A nanobody against a bacterial CheW-like protein

The starting design was a nanobody lying along the strands of a bacterial CheW-like domain-containing protein.

Target sequence: MNRSAQLLVFTLDEQRYALSLDLVERVVRAVAVTPLPDAPEIVLGIINVQGRIVPVINMRNCFRLQDKKLRPSDQFIILATARRTFALAVDAVLGVVKCPSGGVVSTGDILPRMERVEGVMILADGMILISDIEKILSLGDETALNDRLKEFGDLNAEVGDELPEQVNEQ

Starting nanobody, numbered sequentially along the chain: QVQLQESGGGLVQPGGSLRLSCAASGFTFSDYAMRWYRQAPGEEREFVAFILNFGGITNYADSVKGRFTISRDNGKNTLYLQMNSLKPEDTAVYFCVALVDNGVPSWGQGTQVTVSS

The two are predicted to dock like this:
Amino acid sequence: MNRSAQLLVFTLDEQRYALSLDLVERVVRAVAVTPLPDAPEIVLGIINVQGRIVPVINMRNCFRLQDKKLRPSDQFIILATARRTFALAVDAVLGVVKCPSGGVVSTGDILPRMERVEGVMILADGMILISDIEKILSLGDETALNDRLKEFGDLNAEVGDELPEQVNEQ
Amino acid sequence: QVQLQESGGGLVQPGGSLRLSCAASGFTFSDYAMRWYRQAPGEEREFVAFILNFGGITNYADSVKGRFTISRDNGKNTLYLQMNSLKPEDTAVYFCVALVDNGVPSWGQGTQVTVSS
């Protein structure tokens, strides 16, 4: 598919962030997250999305923001990347913006320590931090997460039951 | 098994209108973002329109903005594309698309739209 220049805009507190619209599978209201023992700190836990076990990423932890409890008004952005499907826990999804040519400053120029930020869009009313979805989970985090998910699956198979489906939009 | 079936294409004169439909099955349609793409002869598939499953959020390619409207009826598991003020440049096979299985796009078979005098 040809890449669109479109970004889905979301918030954490009052700061705007964005990610590629091309990766968006869907957005749902937050549901209770099942803890995954010994998972990477950035992982809140897991949810059952129509028979798939999907890890939920704590975007506050990802951007080193102050932790807040997940609220029913929060939203999960479910993303489909080449490596896996995962959900981002965010405060709200606002809409879509077009990424203007030449209007994005790469993090290497301004924010060399923000490895999870791909760039910054500077607007008259503030800025939008463009998330680097491929770097949200480090390779070490991916490995640890895969191990924990396998252990969860093995335990559930021994009990003969599955995590109840949690994402049933009707 | 994800299945997407487009319909509503045909031959229309410039300035005319068509409404495309995409019947969806094999997944919970109401939970997924949906997209329209099109492919003209000899060209790559290009993005046309996007609709999120949540919040009424839509988006359009610049070439169709103001003329095309994407919509969905979750009770009928159907995606729509209302195409107004059609131009010869809109001639293409139109596909609906969903990302359902781990980032692998599920494509419909496509429906031909031909805009000609």
């Amino acid at each position: 598919m040809n890449r669109s220049a479109q970004l889905l805009v979301f918030t954490l507190d009052e700061q705007r962030y964005a990610l590629s619209l091309d990766l968006v599978e869907r957005v749902v209201r937050a549901v209770a997250v099942t803890p995954l023992p010994d998972a990477p700190e950035i992982v809140l836990g897991i949810i059952n999305v129509q028979g798939r076990i999907v890890p939920v990423i704590n975007m506050r932890n990802c951007f080193r923001l102050q932790d807040k409890k997940l609220r029913p008004s929060d939203q999960f952005i479910i993303l489909a990347t080449a490596r896996r499907t995962f959900a981002l826990a965010v405060d709200a999804v606002l809409g879509v913006v077009k990424c203007p040519s030449g209007g994005v400053v790469s993090t290497g120029d301004i924010l060399p320590r923000m490895e999870r930020v791909e760039g910054v869009m500077i607007l008259a009313d503030g800025m939008i931090l463009i998330s680097d979805i491929e770097k949200i989970l480090s390779l070490g985090d991916e490995t640890a997460l895969n191990d924990r998910l396998k252990e969860f699956g093995d335990l559930n198979a021994e009990v003969g039951d599955e995590l109840p489906e949690q994402v049933n939009e009707q | 098994q994800v299945q997407l079936q487009e319909s509503g294409g045909g031959l229309v004169q410039p300035g005319g209108s068509l409404r495309l439909s995409c019947a969806a099955s094999g997944f919970t349609f109401s939970d997924y973002a949906m997209r329209w793409y099109r492919q003209a002869p000899g060209e790559e598939r290009e993005f046309v329109a996007f609709i999120l499953n949540f919040g009424g959020i839509t988006n359009y390619a610049d070439s169709v903005k103001g003329r095309f409207t994407i919509s969905r009826d979750n009770g009928k598991n159907t995606l729509y594309l209302q195409m107004n003020s059609l131009k010869p440049e809109d001639t293409a096979v139109y596909f609906c698309v969903a990302l359902v299985d781990n980032g692998v796009p599920s494509w419909g078979q496509g429906t031909q739209v031909t805009v000609s005098s």

CDR1 followed the target's strand around E25 and R26: binder A33 paired with the E25 backbone, and D31 and Y32 met R26 and Q50. CDR2 covered target L21, V27 and the stretch around V96, while CDR3 reached M1 and T85. Every structure here was predicted, and every verdict on binding was computed from those structures, not measured.

Round 1. L99→P and V100→I, both in CDR3, were predicted to weaken binding. The leucine had brushed target residues D22 to E25, and proline settled against E25. Isoleucine gave up the valine's faint contacts. Proline restricts the backbone and may have bent the loop unfavorably, but the two changes were not separated.

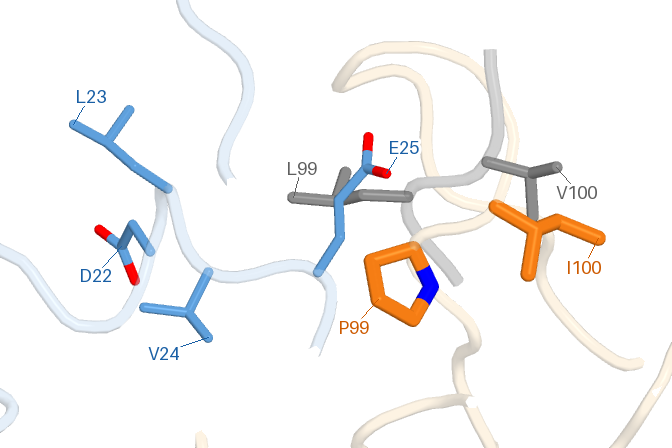
L99→P and V100→I beside target D22, L23, V24 and E25, with old side chains gray, new ones orange and target residues blue. In every panel, a dashed line is a polar contact in that particular model; the text counts only contacts that most of the models share.

Round 2. D31→Y in CDR1 weakened predicted binding. Aspartate had formed a salt bridge with target R26 and a hydrogen bond to Q50. Tyrosine lay against both and hydrogen-bonded to R26 and N168, while binder F54 lost target Q75. In this setting, the ring's new contacts apparently did not repay the lost charge pair.

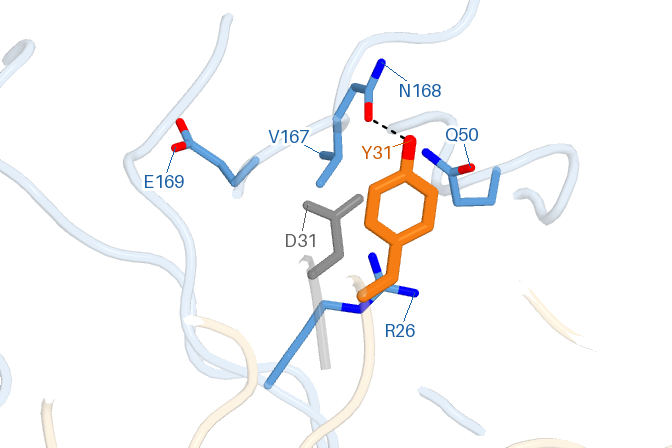
D31→Y with target R26, Q50 and N168.

Round 3. Together, N102→G and P105→R in CDR3 were predicted to strengthen binding. Position 102 gave up a hydrogen bond to target T85. Position 105 left target M1 for D22, where arginine made a salt bridge and a backbone hydrogen bond, and binder L99 came to rest on target L23 and A80. Either the charge pair or glycine's flexibility could have helped. Both changes were carried forward.

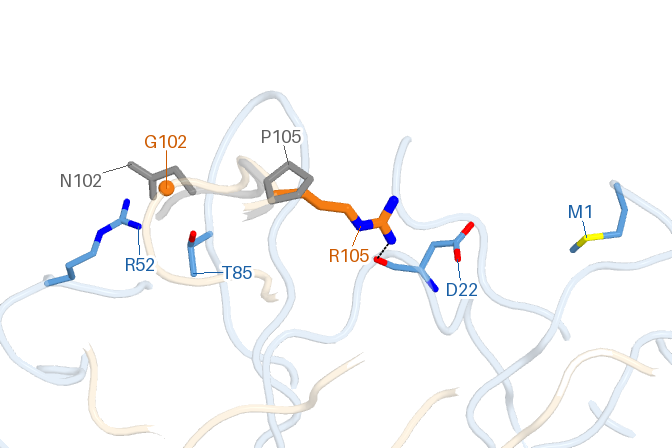
N102→G and P105→R with target M1, D22, R52 and T85.

Round 4. F54→Y in CDR2 and D101→Y in CDR3 left predicted binding about the same. The new ring at 54 kept target V27 and Q75, adding a hydrogen bond to Q75 but losing R29. Tyrosine at 101 removed a negative charge near target E25, yet made only glancing contacts. Neither change was kept.

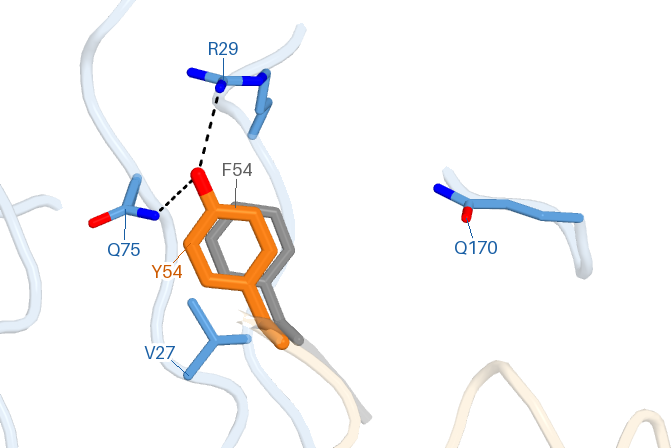
F54→Y with target V27, R29 and Q75.

Round 5. With F50→L and L52→S in CDR2, binding was predicted to weaken sharply. The original side chains had covered target L21 and V27, and the variant could not be placed reliably. Shrinking both, and making one polar, plausibly stripped the cover from this hydrophobic patch.

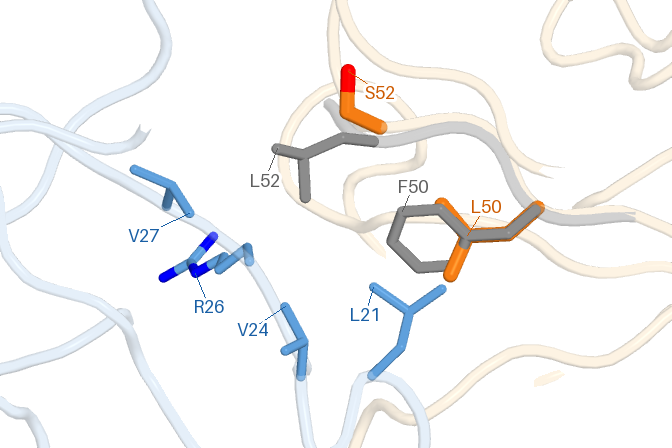
F50→L and L52→S, laid onto the earlier design's pose, with target L21 and V27.

Round 6. I57→F and N59→H in CDR2, with D101→H in CDR3, were predicted to weaken binding. Phenylalanine spread from target G95 onto V93 and L94. Histidine at 59 reached target V97 but lost the asparagine's hydrogen bond to Q6, and histidine at 101 only grazed the surface. The missing bond was one possible cause.

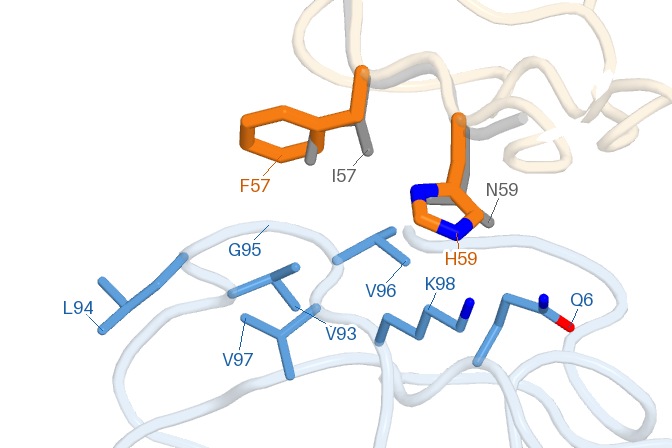
I57→F and N59→H with target Q6 and the stretch from V93 to K98.

Round 7. F50→L and N59→E, both in CDR2, brought a large predicted weakening. No dependable binding arrangement emerged, so the new contacts were unknown. The pair removed the ring over target L21 and put a charge where a neutral amide had met Q6 and V96. Either could have been costly.

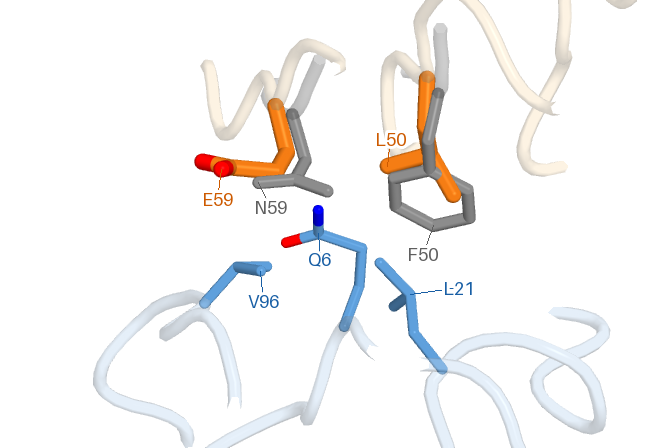
F50→L and N59→E with target Q6, L21 and V96.

Round 8. T28→S, N59→I and G103→F, one in each CDR, were predicted to weaken binding greatly. Threonine had touched target E169, asparagine had bonded to Q6, and glycine had sat lightly by A80 and T81. The variant's placement was uncertain. A bulky ring might not have fitted where glycine had been, but no single change could be blamed.

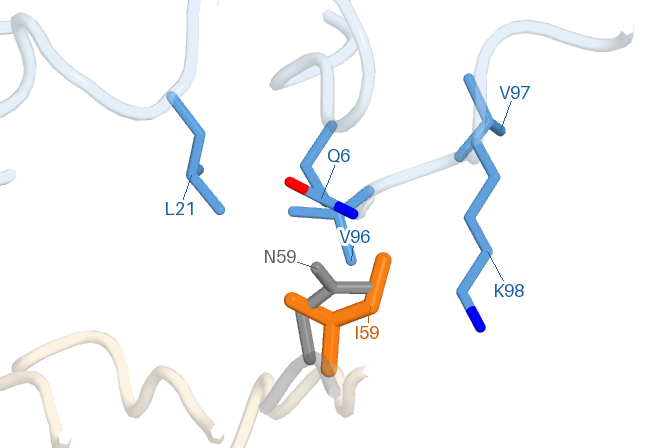
N59→I with target Q6, V96 and K98.

Round 9. D101→G alone, in CDR3, made no real difference to predicted binding. Aspartate had rested against target R52, close to the like-charged E25. Glycine removed that repulsion and bonded to E25 through its backbone, but the R52 contact went, as did binder F54's contact with target R29. Gains and losses may have cancelled, and the change was set aside.

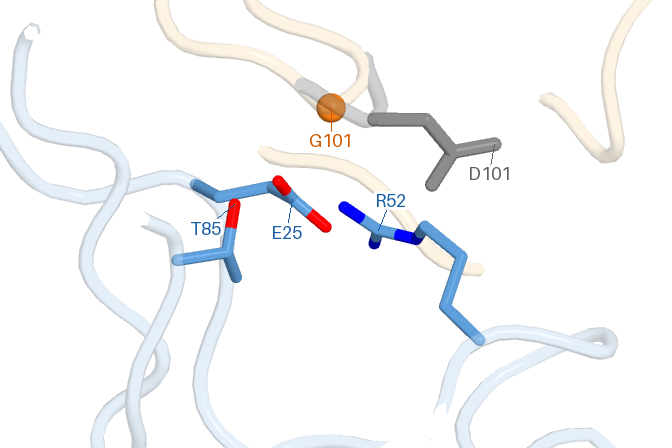
D101→G with target E25, R52 and T85.

Round 10. Predicted binding weakened with Y32→S in CDR1 and L99→K in CDR3. Serine was too short to replace the tyrosine's broad contact with target E25 and R26 or its hydrogen bond to Q50, and binder D31 lost its salt bridge to R26. Lysine left target A80 and bonded to the D22 backbone, while binder R105 lost its own bond there, suggesting that the two competed.

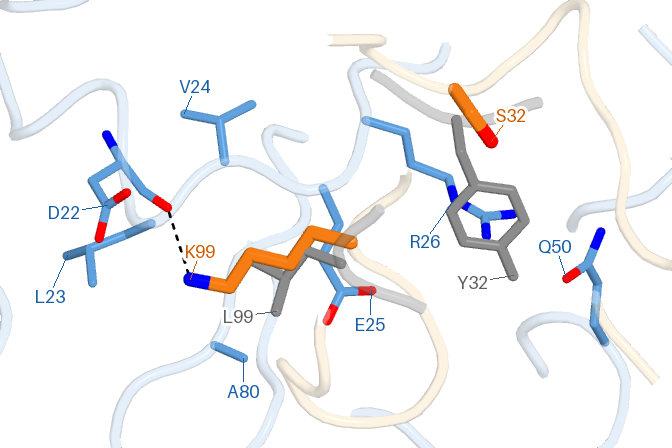
Y32→S and L99→K with target D22, L23, E25, R26 and Q50.

Round 11. R35→S in CDR1 and F50→L in CDR2 were predicted to weaken binding severely, and the model found no convincing fit. Arginine had hydrogen-bonded to the backbone of target L21 and V24, a reach serine lacks. Every variant carrying F50→L had now fared very poorly, which pointed to the ring over L21, although that change was never made alone.

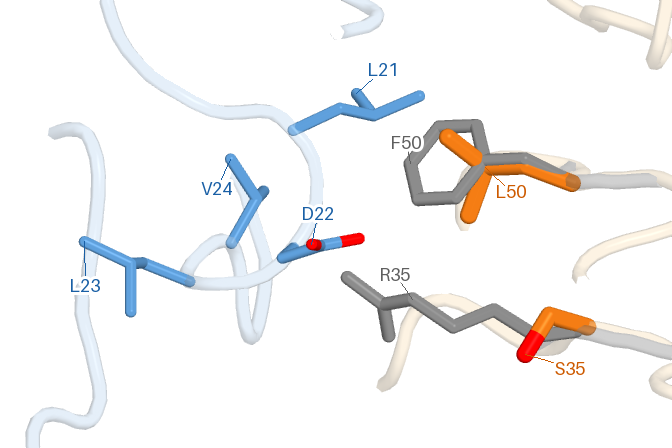
R35→S and F50→L, laid onto the earlier design's pose, with target L21 and V24.

Round 12. F54→R in CDR2 was predicted to weaken binding. Phenylalanine had lain across target V27, R29 and Q75. Arginine left that patch for Q170, and binder Y32 lost its bond to target Q50. A positive charge probably sat poorly beside R29, where an uncharged ring could lie flat.

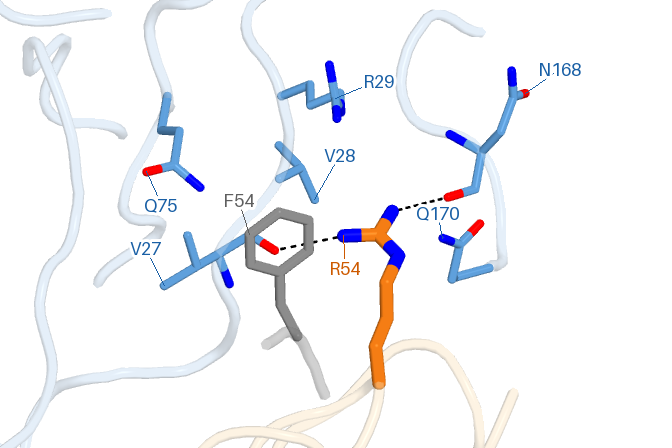
F54→R with target V27, R29, Q75 and Q170.

Round 13. On its own, N59→I in CDR2 weakened predicted binding. Isoleucine extended its contacts to target V97 and K98 but could not hydrogen-bond to Q6. As with histidine, wider contact did not seem to replace that bond. The loss was milder than in round 8, implying that the other changes there had added to the damage.

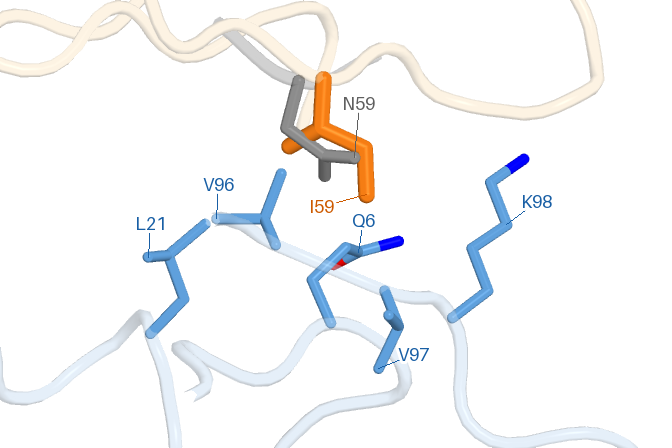
N59→I with target Q6, V96, V97 and K98.

Round 14. G55→P in CDR2 was predicted to strengthen binding. Glycine had made no lasting contact, whereas the proline ring rested on target V93. Meanwhile binder L99 shifted from target L23 toward E25. Proline likely helped by adding hydrophobic contact, and perhaps by stiffening the turn. It joined the best design so far.

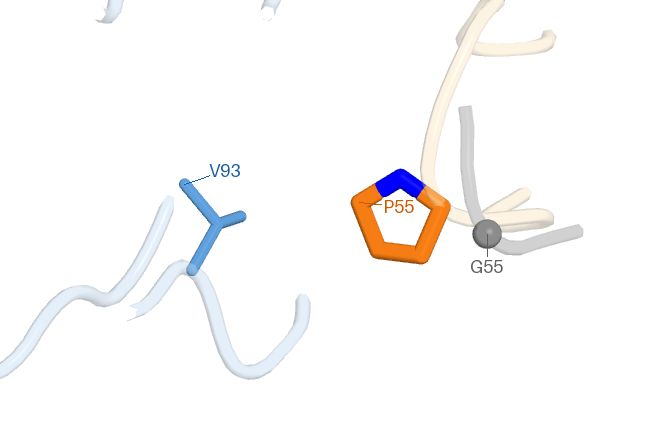
G55→P with target V93.

Round 15. A large weakening of binding was predicted for Y32→D in CDR1 with I57→V in CDR2. Aspartate formed a salt bridge with target R26 but also sat near the negative E25, and the tyrosine's bond to Q50 vanished. Binder N53 lost its hold on target R26 and V27. Valine kept the contact with target G95, making the lost tyrosine the likelier cause.

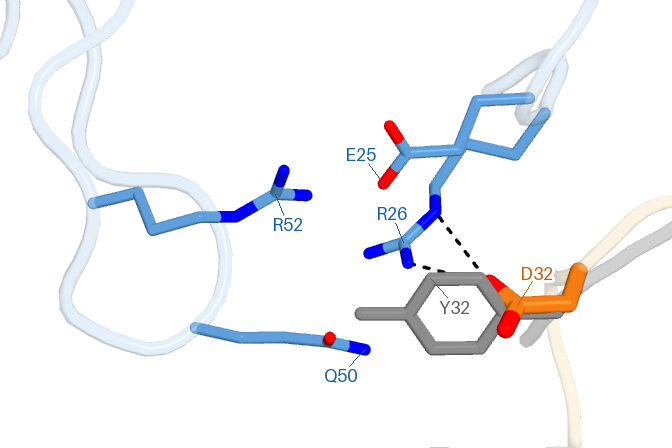
Y32→D with target E25, R26 and Q50.

Round 16. F29→I, G56→D and D101→G, one in each CDR, were predicted to strengthen binding. Positions 29 and 56 had no consistent target contact before or after. Glycine at 101 again bonded to target E25 through its backbone, and binder Y37 and F47 in the framework gained target D22 and Q6. Binder D31 lost target Q50 and gained a backbone bond to R26. Since D101→G alone had been neutral earlier, the contacts did not settle which change mattered. All three were kept.

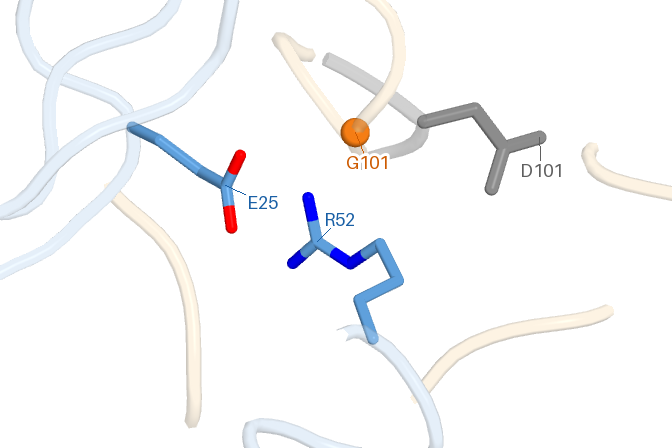
D101→G with target E25 and R52.

Round 17. D31→Y in CDR1 and R105→N in CDR3 left predicted binding essentially unchanged. Tyrosine only skimmed target R26, and asparagine lost the arginine's hold on D22. The backbone bond to target E25 passed from binder G101 to G102. The contacts did not explain why these losses cost so little, and the best design so far stayed in place.

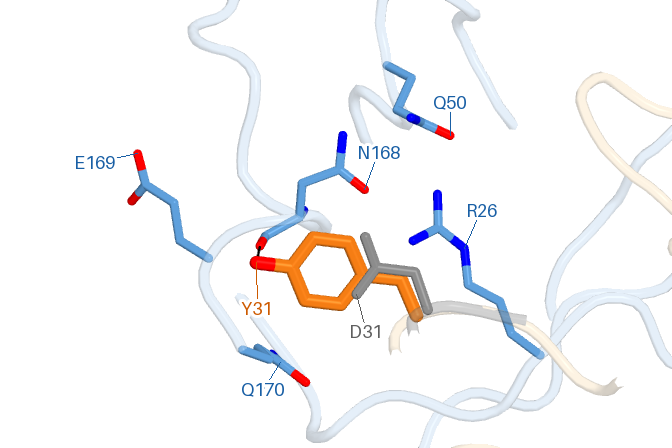
D31→Y with target R26, N168 and Q170.

The best design overall came from round 16 and carried F29→I, G55→P, G56→D, D101→G, N102→G and P105→R. It was predicted to bind far more strongly than the start, with a confidently modelled interface.

Final sequence: QVQLQESGGGLVQPGGSLRLSCAASGFTISDYAMRWYRQAPGEEREFVAFILNFPDITNYADSVKGRFTISRDNGKNTLYLQMNSLKPEDTAVYFCVALVGGGVRSWGQGTQVTVSS

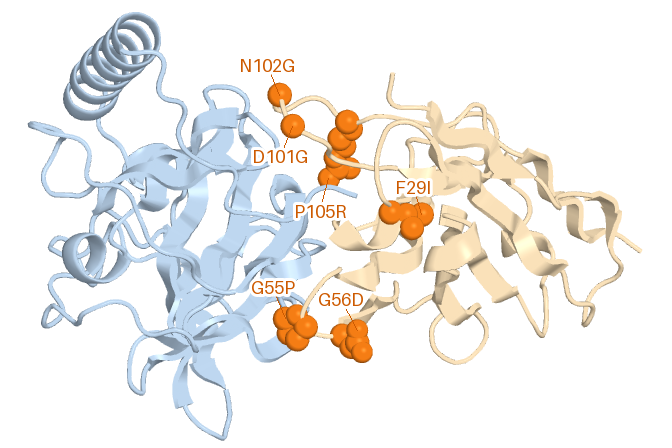
The whole final complex, with the target pale blue, the binder pale orange and side chains that differ from the start as orange spheres.

For this target, the predictions favored a binder that followed the strand from E25 to V27 and covered the hydrophobic surface beside it. In CDR1, that meant backbone pairing at A33, tyrosine at 32 against target E25, R26 and Q50, and a long hydrogen-bond donor, R35, reaching the target backbone. In CDR2, it meant F50 over target L21, L52 and an aromatic residue at 54 over V27, proline at 55 against V93, and asparagine at 59 bonded to Q6. In CDR3, the favored design had leucine at 99 and glycines at 101 and 102. Its R105 paired with target D22, though that pair appeared dispensable in the final setting.

The predictions argued against a positive charge at binder position 54 and against trading the hydrogen bond at 59 for bulk. They also disfavored smaller side chains at 32, 35, 50 and 52, although those were only tried alongside other changes.